Recognition of a bacterial MIP18 family-like domain by a nanobody

The target is a bacterial MIP18 family-like domain-containing protein, with the sequence MRDAFRSVYDPEFGVSVEDLGLIYDIRVDSGGRAMIEMTLTSMYCPAGEVILAGVQAAARAVPGVTDVEVSLVWTPAWTPDRLSAEARRQLGWGGTSLQG

The starting nanobody has the sequence EVQLVESGGGLVQAGGSLRLSCAASGFTFSILLTTWYRQAPGKEREWVAAIDKYGGTTYADSVKGRFTISRDNSKNTVYLQMNSLKPEDTAVYYCNVFLRLSRITWRDYWGQGTQVTVSS

Predicted starting complex, target first:
Amino acid sequence: MRDAFRSVYDPEFGVSVEDLGLIYDIRVDSGGRAMIEMTLTSMYCPAGEVILAGVQAAARAVPGVTDVEVSLVWTPAWTPDRLSAEARRQLGWGGTSLQG
Amino acid sequence: EVQLVESGGGLVQAGGSLRLSCAASGFTFSILLTTWYRQAPGKEREWVAAIDKYGGTTYADSVKGRFTISRDNSKNTVYLQMNSLKPEDTAVYYCNVFLRLSRITWRDYWGQGTQVTVSS
């Protein structure tokens, strides 16, 4: 399932939600409900709803998934430390301020 | 409680048209995405078309140019206009809505399905 989120992009960054480290937890219950805990780069992310819809669509496409629930969490706050090595190279994070 | 009511299915001859409706109620927040799926006997459920909160639409290649998805916000209803119907469009059509349940939780819901039968 986590690989499916590499196809879901944050339109502001052009980087997948997986490579941004936005997906905190993934569980699938015995009935096929995927329960996804995720965050956004800030509470005021204008692309938040687009990202949420993309996460639902990607999770729903995984074999065995019947239903999708997504929860936004703000603890722990997202920081640039969560970027994958590929995302760091792609974005050039060297002096960008942390957004909480 | 969230309720989805699908309607508009039926029997139609090849080349005919039908309009499916998916009416949603019982929620306090907004729908982010409505998707139509279909399932023919003995086949896996197939994605057909989707419309997002902002009016963006996408279609499966097999229905492009023949099917149109649209939304009436005043009625909380999404439509699937199906033109130039073919026997291979015969299936149970399901709507799926992805909506906000609370400030921090979103979940999808399925309708009960409506049968579309296209005779040759």
């Amino acid at each position: 399932m986590r690989d499916a989120f590499r196809s879901v992009y944050d339109p502001e960054f052009g980087v997948s939600v997986e490579d941004l480290g936005l997906i905190y937890d993934i569980r699938v219950d015995s009935g096929g409900r995927a329960m996804i805990e995720m965050t956004l780069t800030s509470m005021y992310c204008p692309a938040g709803e687009v990202i949420l819809a993309g996460v639902q669509a990607a999770a729903r496409a995984v074999p065995g998934v019947t239903d999708v629930e997504v929860s936004l969490v703000w603890t722990p706050a997202w920081t640039p430390d969560r970027l994958s090595a590929e995302a760091r190279r792609q974005l050039g994070w060297g002096g960008t301020s942390l957004q909480g | 409680e969230v309720q989805l009511v699908e309607s508009g299915g039926g029997l139609v001859q090849a080349g005919g048209s039908l309009r499916l409706s998916c009416a949603a109620s019982g929620f306090t927040f907004s729908i982010l995405l409505t998707t139509w799926y279909r399932q023919a006997p003995g086949k896996e459920r197939e994605w057909v078309a989707a419309i997002d909160k902002y009016g963006g639409t996408t279609y499966a290649d097999s229905v492009k140019g023949r099917f149109t998805i649209s939304r009436d916000n005043s009625k909380n209803t999404v439509y699937l206009q199906m033109n130039s119907l073919k026997p291979e469009d015969t299936a149970v059509y399901y709507c799926n809505v992805f909506l906000r349940l609370s400030r921090i939780t979103w979940r999808d819901y399925w309708g009960q399905g409506t049968q579309v039968t296209v005779s040759s």

The site combines a helical face of the target, running from Glu49 to Arg60, with an exposed strand, Asp67 to Leu72. The nanobody's CDR3 lies along that strand, its residues 104, 106 and 108 forming backbone hydrogen bonds with target Leu72, Val70 and Val68. CDR1 and CDR2 meet the helix around Glu49, while framework Trp110 rests against target Arg60. Numbering is sequential along each chain and follows no antibody scheme.

All structures and outcomes here are predictions, and none rests on a binding experiment. Each candidate is compared with the parent sequence, the best design up to that point.

The first candidate combines L33I in CDR1 with D108Y in CDR3 and is far inferior by the score. It cannot be placed reliably on the target. The binder's Leu33 only grazes target Gln56, whereas Asp108 hydrogen-bonds to Gln56 and fits against Asp67 and Val68. A tyrosine ring may crowd that space, although the two edits cannot be separated.

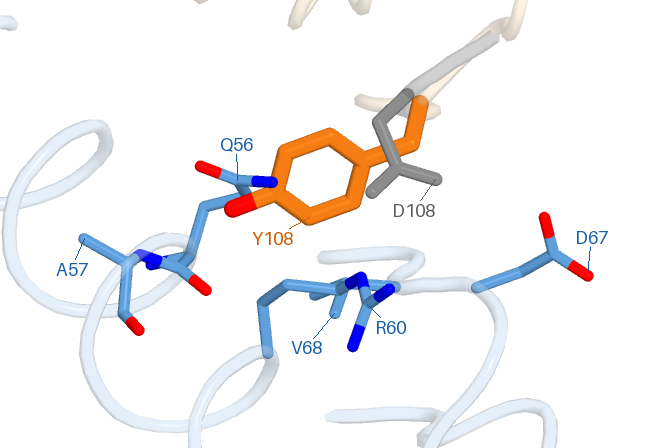
D108Y laid onto the parent's pose near target Gln56, Asp67 and Val68, with the old side chain gray, the new one orange and target residues blue. Throughout, dashed lines are the polar contacts of just the one model drawn; only those that persist from model to model count as bonds in the text.

With W106L, predicted affinity is much lower, and no dependable binding geometry emerges. Trp106 of CDR3 touches both Leu52 on the target helix and Leu72 on the strand. Leucine is also hydrophobic, but probably too small to bridge the two.

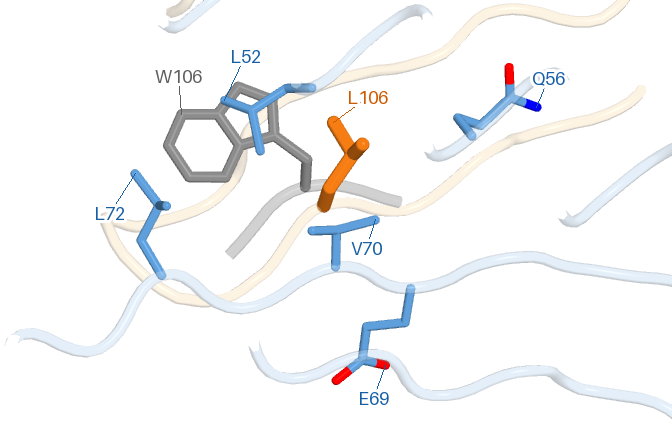
W106L laid onto the parent's pose, with target Leu52, Val70 and Leu72.

F98V together with D108R is far inferior to the parent sequence. The binder's Phe98 covers target Leu52, Ala53, Gln56 and Val70, a patch that valine is unlikely to fill, and arginine replaces a short hydrogen-bond acceptor with a long donor. Either edit could explain why the placement becomes uncertain.

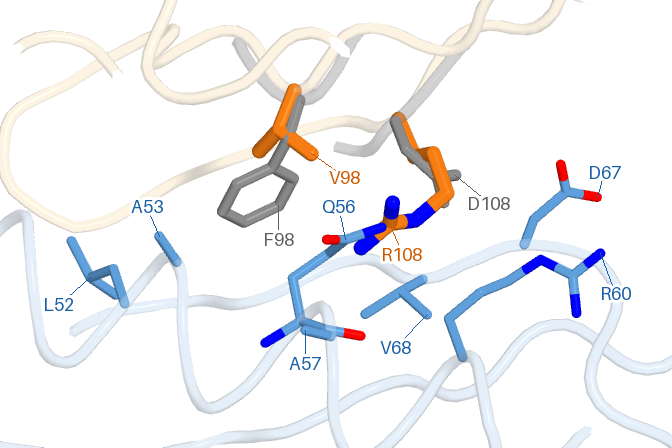
F98V and D108R laid onto the parent's pose, with target Leu52, Gln56, Asp67 and Val68.

The CDR3 pair L101N and I104G also gives much lower predicted affinity. Leu101 has no persistent target contact, and Ile104 bonds to target Leu72 through its backbone, so contacts alone do not explain the lack of a reliable complex. Glycine may loosen the loop, or asparagine may disturb its shape.

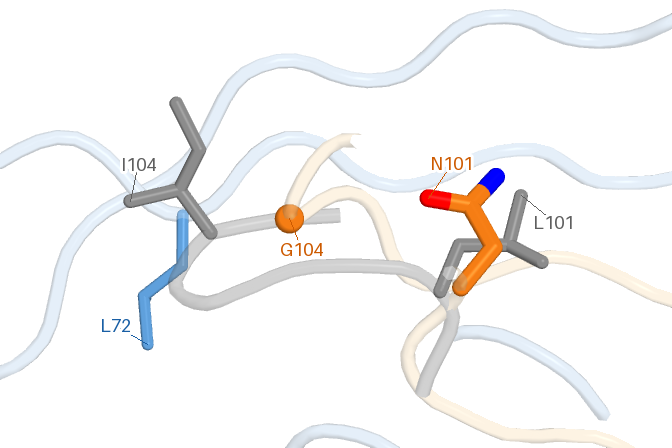
I104G and L101N, with target Leu72.

A candidate carrying L32Q and Y54G is much inferior by the score and finds no settled position. In the parent, Leu32 of CDR1 lies against target Glu49 and Leu52, and Tyr54 of CDR2 hydrogen-bonds to Glu49. Making one polar and removing the other's side chain plausibly weakens the hold on this end of the helix.

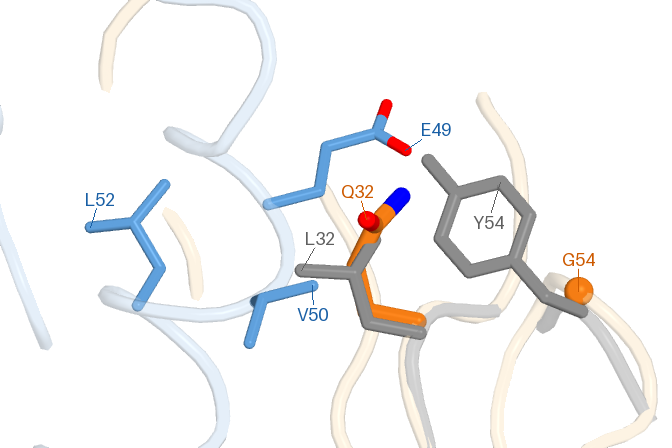
L32Q and Y54G, with target Glu49, Val50 and Leu52.

D108R on its own lowers predicted affinity sharply. The binder's Asp108 sits near target Asp67, so reversing its charge might seem helpful, yet the model no longer docks with confidence. The short side chain's fit and its hydrogen bond to Gln56 appear to outweigh that repulsion. This edit alone would suffice to account for the earlier result with F98V.

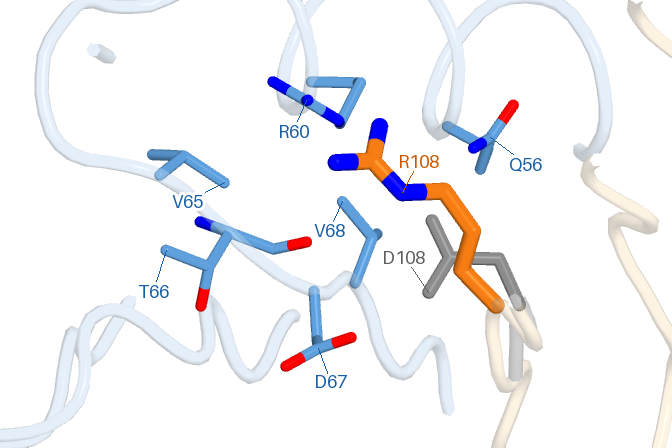
D108R laid onto the parent's pose, with target Gln56, Arg60, Asp67 and Val68.

Next come L32R and Y54R, which together are far inferior. Both place positive charge near target Glu49, but no convincing complex forms. Glu49 already has a salt bridge with the binder's Lys53, so the arginines may crowd like charges together while sacrificing the leucine's packing and the tyrosine's ring.

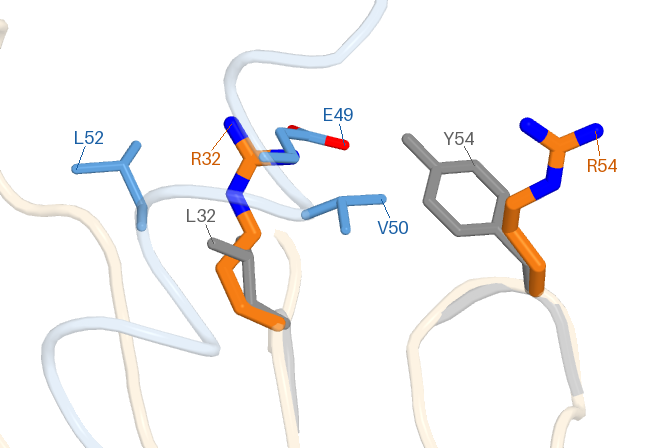
L32R and Y54R laid onto the parent's pose, with target Glu49, Val50 and Leu52.

For R107E, predicted affinity falls a long way, and the binding mode is left undefined. Arg107 of CDR3 lies near target Arg33 but rests against Glu69. Glutamate would relieve the first like-charge pairing and create another, suggesting that Glu69 is the more influential neighbor.

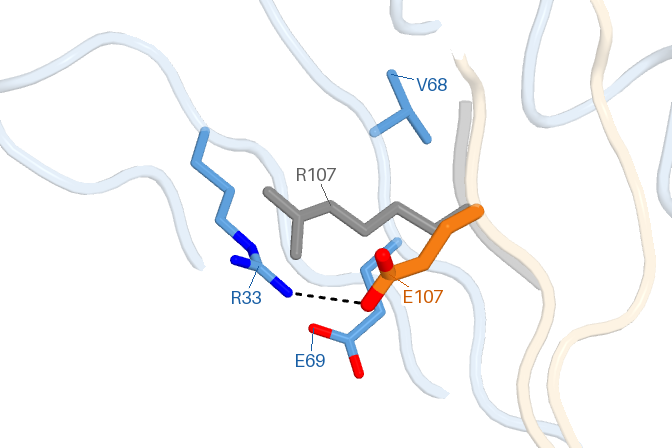
R107E, with target Arg33, Val68 and Glu69.

The edits Y54M and F98M yield a greatly inferior candidate with no trustworthy placement. Methionine keeps both binder positions hydrophobic, but cannot reproduce the tyrosine's hydrogen bond to target Glu49 or the flat surface that phenylalanine presents to Leu52 and Val70. Which loss matters more is unresolved.

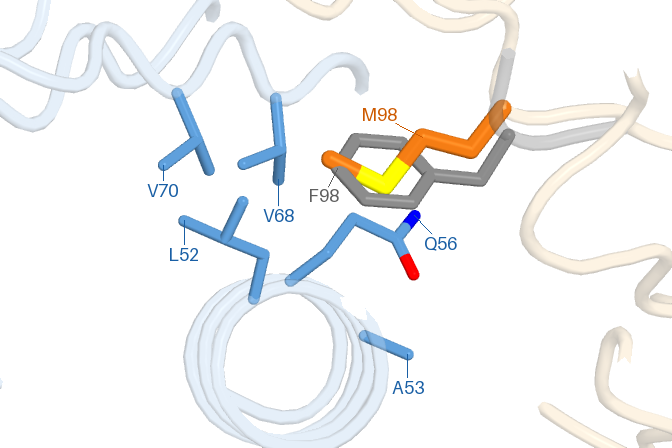
F98M, with target Leu52, Ala53, Gln56 and Val70.

I104A leaves the score essentially unchanged, and the parent sequence stays. Alanine retains the backbone hydrogen bond to target Leu72, so the bulk of isoleucine seems dispensable. The earlier result with I104G and L101N therefore points to something particular about glycine, or to the edit at 101.

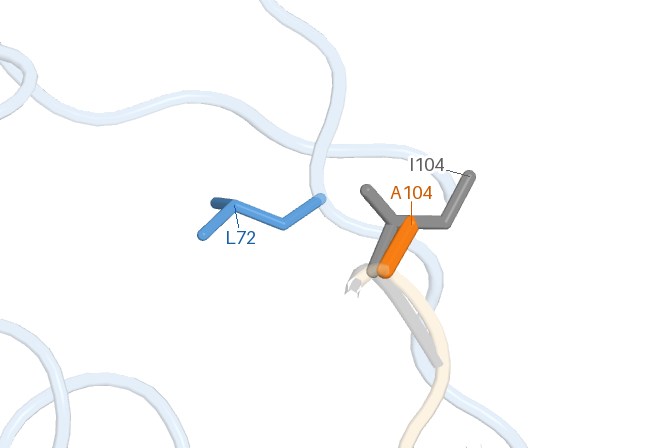
I104A, with target Leu72.

Y54W with I104L is superior by the score and becomes the parent sequence. The binder's Trp54 trades the hydrogen bond to target Glu49 for packing against Glu49 and Val50, while its Leu32 loses contact with Leu52. Leu104 keeps the same backbone bond. The broader aromatic surface is the likelier source of the gain, though neither edit is tested alone.

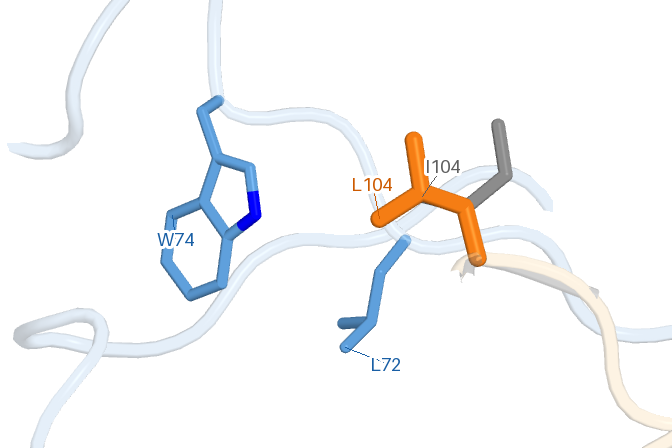
I104L, with target Leu72 and Trp74.

Adding S30L and L104D makes little difference to predicted affinity, and neither is kept. Ser30 of CDR1 only brushes target Glu49, and leucine there makes no lasting contact. Asp104 still bonds to target Leu72, further evidence that this position works through its main chain.

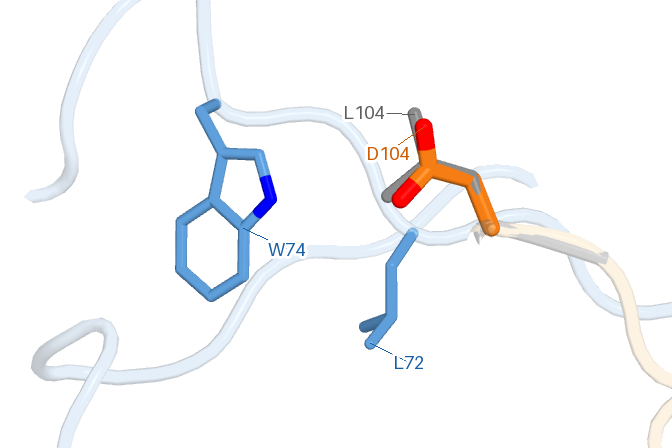
L104D, with target Leu72 and Trp74.

L32K combined with W54Y is far inferior, and its position on the target is uncertain. Leu32's packing against target Glu49 is exchanged for a possible charge pair, and Trp54, which reaches Val50, reverts to tyrosine. Since tyrosine supports a defined complex in the starting design, lysine is the stronger suspect.

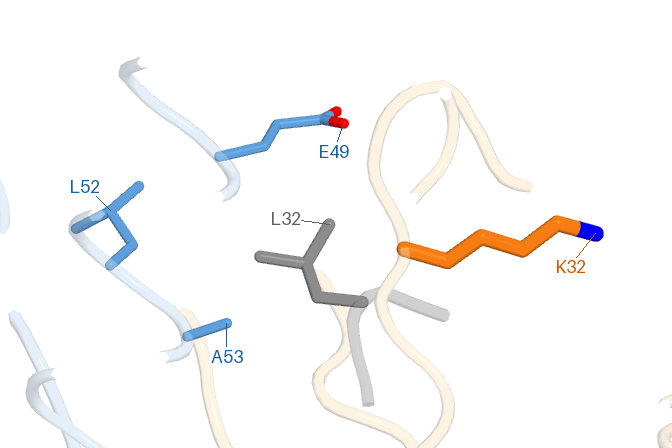
L32K, with target Glu49, Leu52 and Ala53.

Predicted affinity is higher with L101I, which is carried forward. Neither side chain touches the target consistently, so the contacts offer no explanation. Isoleucine, branched close to the backbone, may favor the extended shape of CDR3, but this is conjecture.

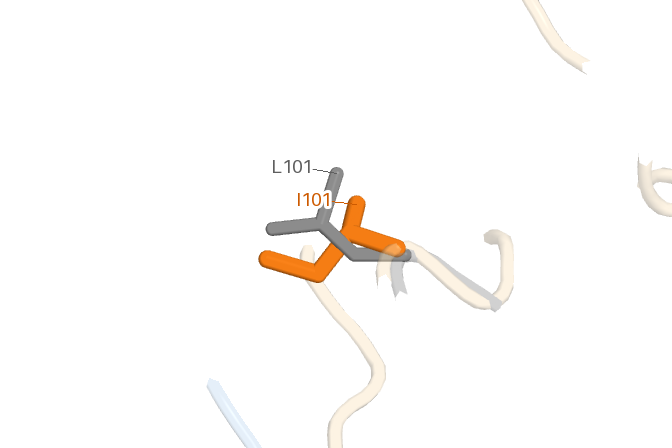
L101I, with no target residue close enough to be drawn.

The candidate with L33T and N96L is superior by the score, and both edits enter the parent sequence. At the base of CDR3, Asn96 scarcely reaches target Gln56, whereas Leu96 packs against Arg60, presumably along its hydrocarbon stem. Thr33 remains marginal, just touching Ala53. Elsewhere, the binder's Arg107 gains packing on Glu69, Phe98 loses Leu52, and two like-charge approaches disappear: binder Arg45 with target Arg60, and binder Asp108 with target Asp67. The benefit may come from either edit or from this wider adjustment.

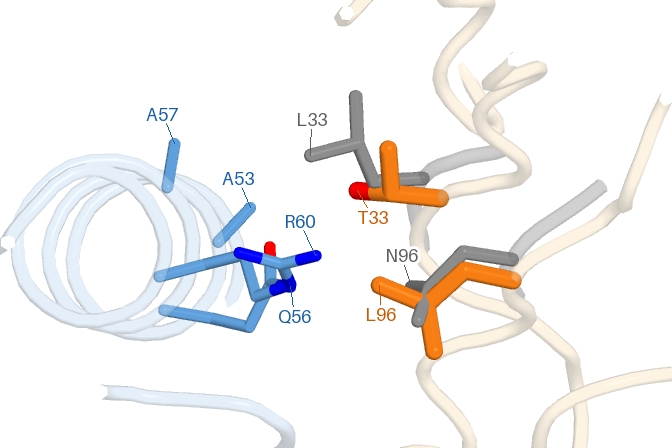
N96L and L33T, with target Ala53, Gln56, Ala57 and Arg60.

F98D brings a large drop in predicted affinity and is not retained. The binder's Phe98 lies against target Gln56 and Val70, and with aspartate no stable arrangement is found. Losing the ring and placing a charge on this largely nonpolar patch are both likely to be costly.

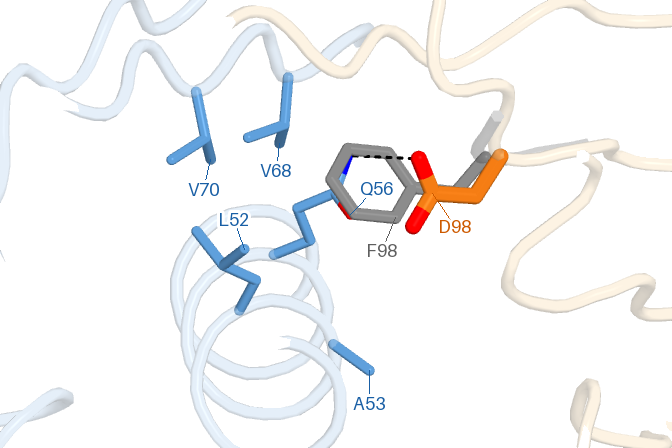
F98D, with target Leu52, Ala53, Gln56 and Val70.

The best design carries L33T, Y54W, N96L, L101I and I104L. It is far superior to the start by the score, and its interface is predicted with moderate confidence. Its sequence is EVQLVESGGGLVQAGGSLRLSCAASGFTFSILTTTWYRQAPGKEREWVAAIDKWGGTTYADSVKGRFTISRDNSKNTVYLQMNSLKPEDTAVYYCLVFLRISRLTWRDYWGQGTQVTVSS

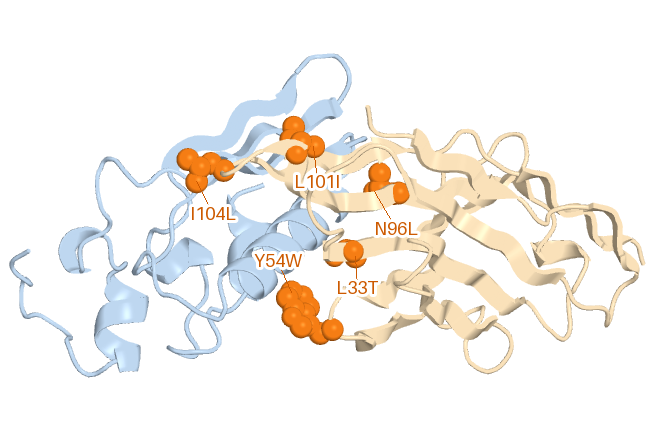
The final complex, with the target pale blue, the binder pale orange and side chains that differ from the start as orange spheres.

For this target, the predictions favor a CDR3 that pairs backbone to backbone with Val68, Val70 and Leu72. Along it, the binder is best served by a large aromatic at 106 spanning Leu52 and Leu72, an arginine at 107, which in the final model forms a salt bridge with Glu69, and a compact aspartate at 108 bonding to Gln56. Position 104 accepts varied side chains, with glycine in doubt, and isoleucine is preferred at 101 for reasons the contacts do not reveal.

Against the target helix, the models favor Phe98 over Gln56 and Val70, and Leu32 and Trp54 around the salt bridge from Lys53 to Glu49. Leu96 joins framework Tyr37 and Trp110 against Arg60. The support for Leu32, Trp54 and Leu96 comes only from paired edits. The predictions argue against shrinking Trp106, making 98 acidic, reversing the charge at 107 or 108, and probably adding positive charge at 32. A nearby charge on the target is, in these models, a poor reason to give up a side chain that already fits.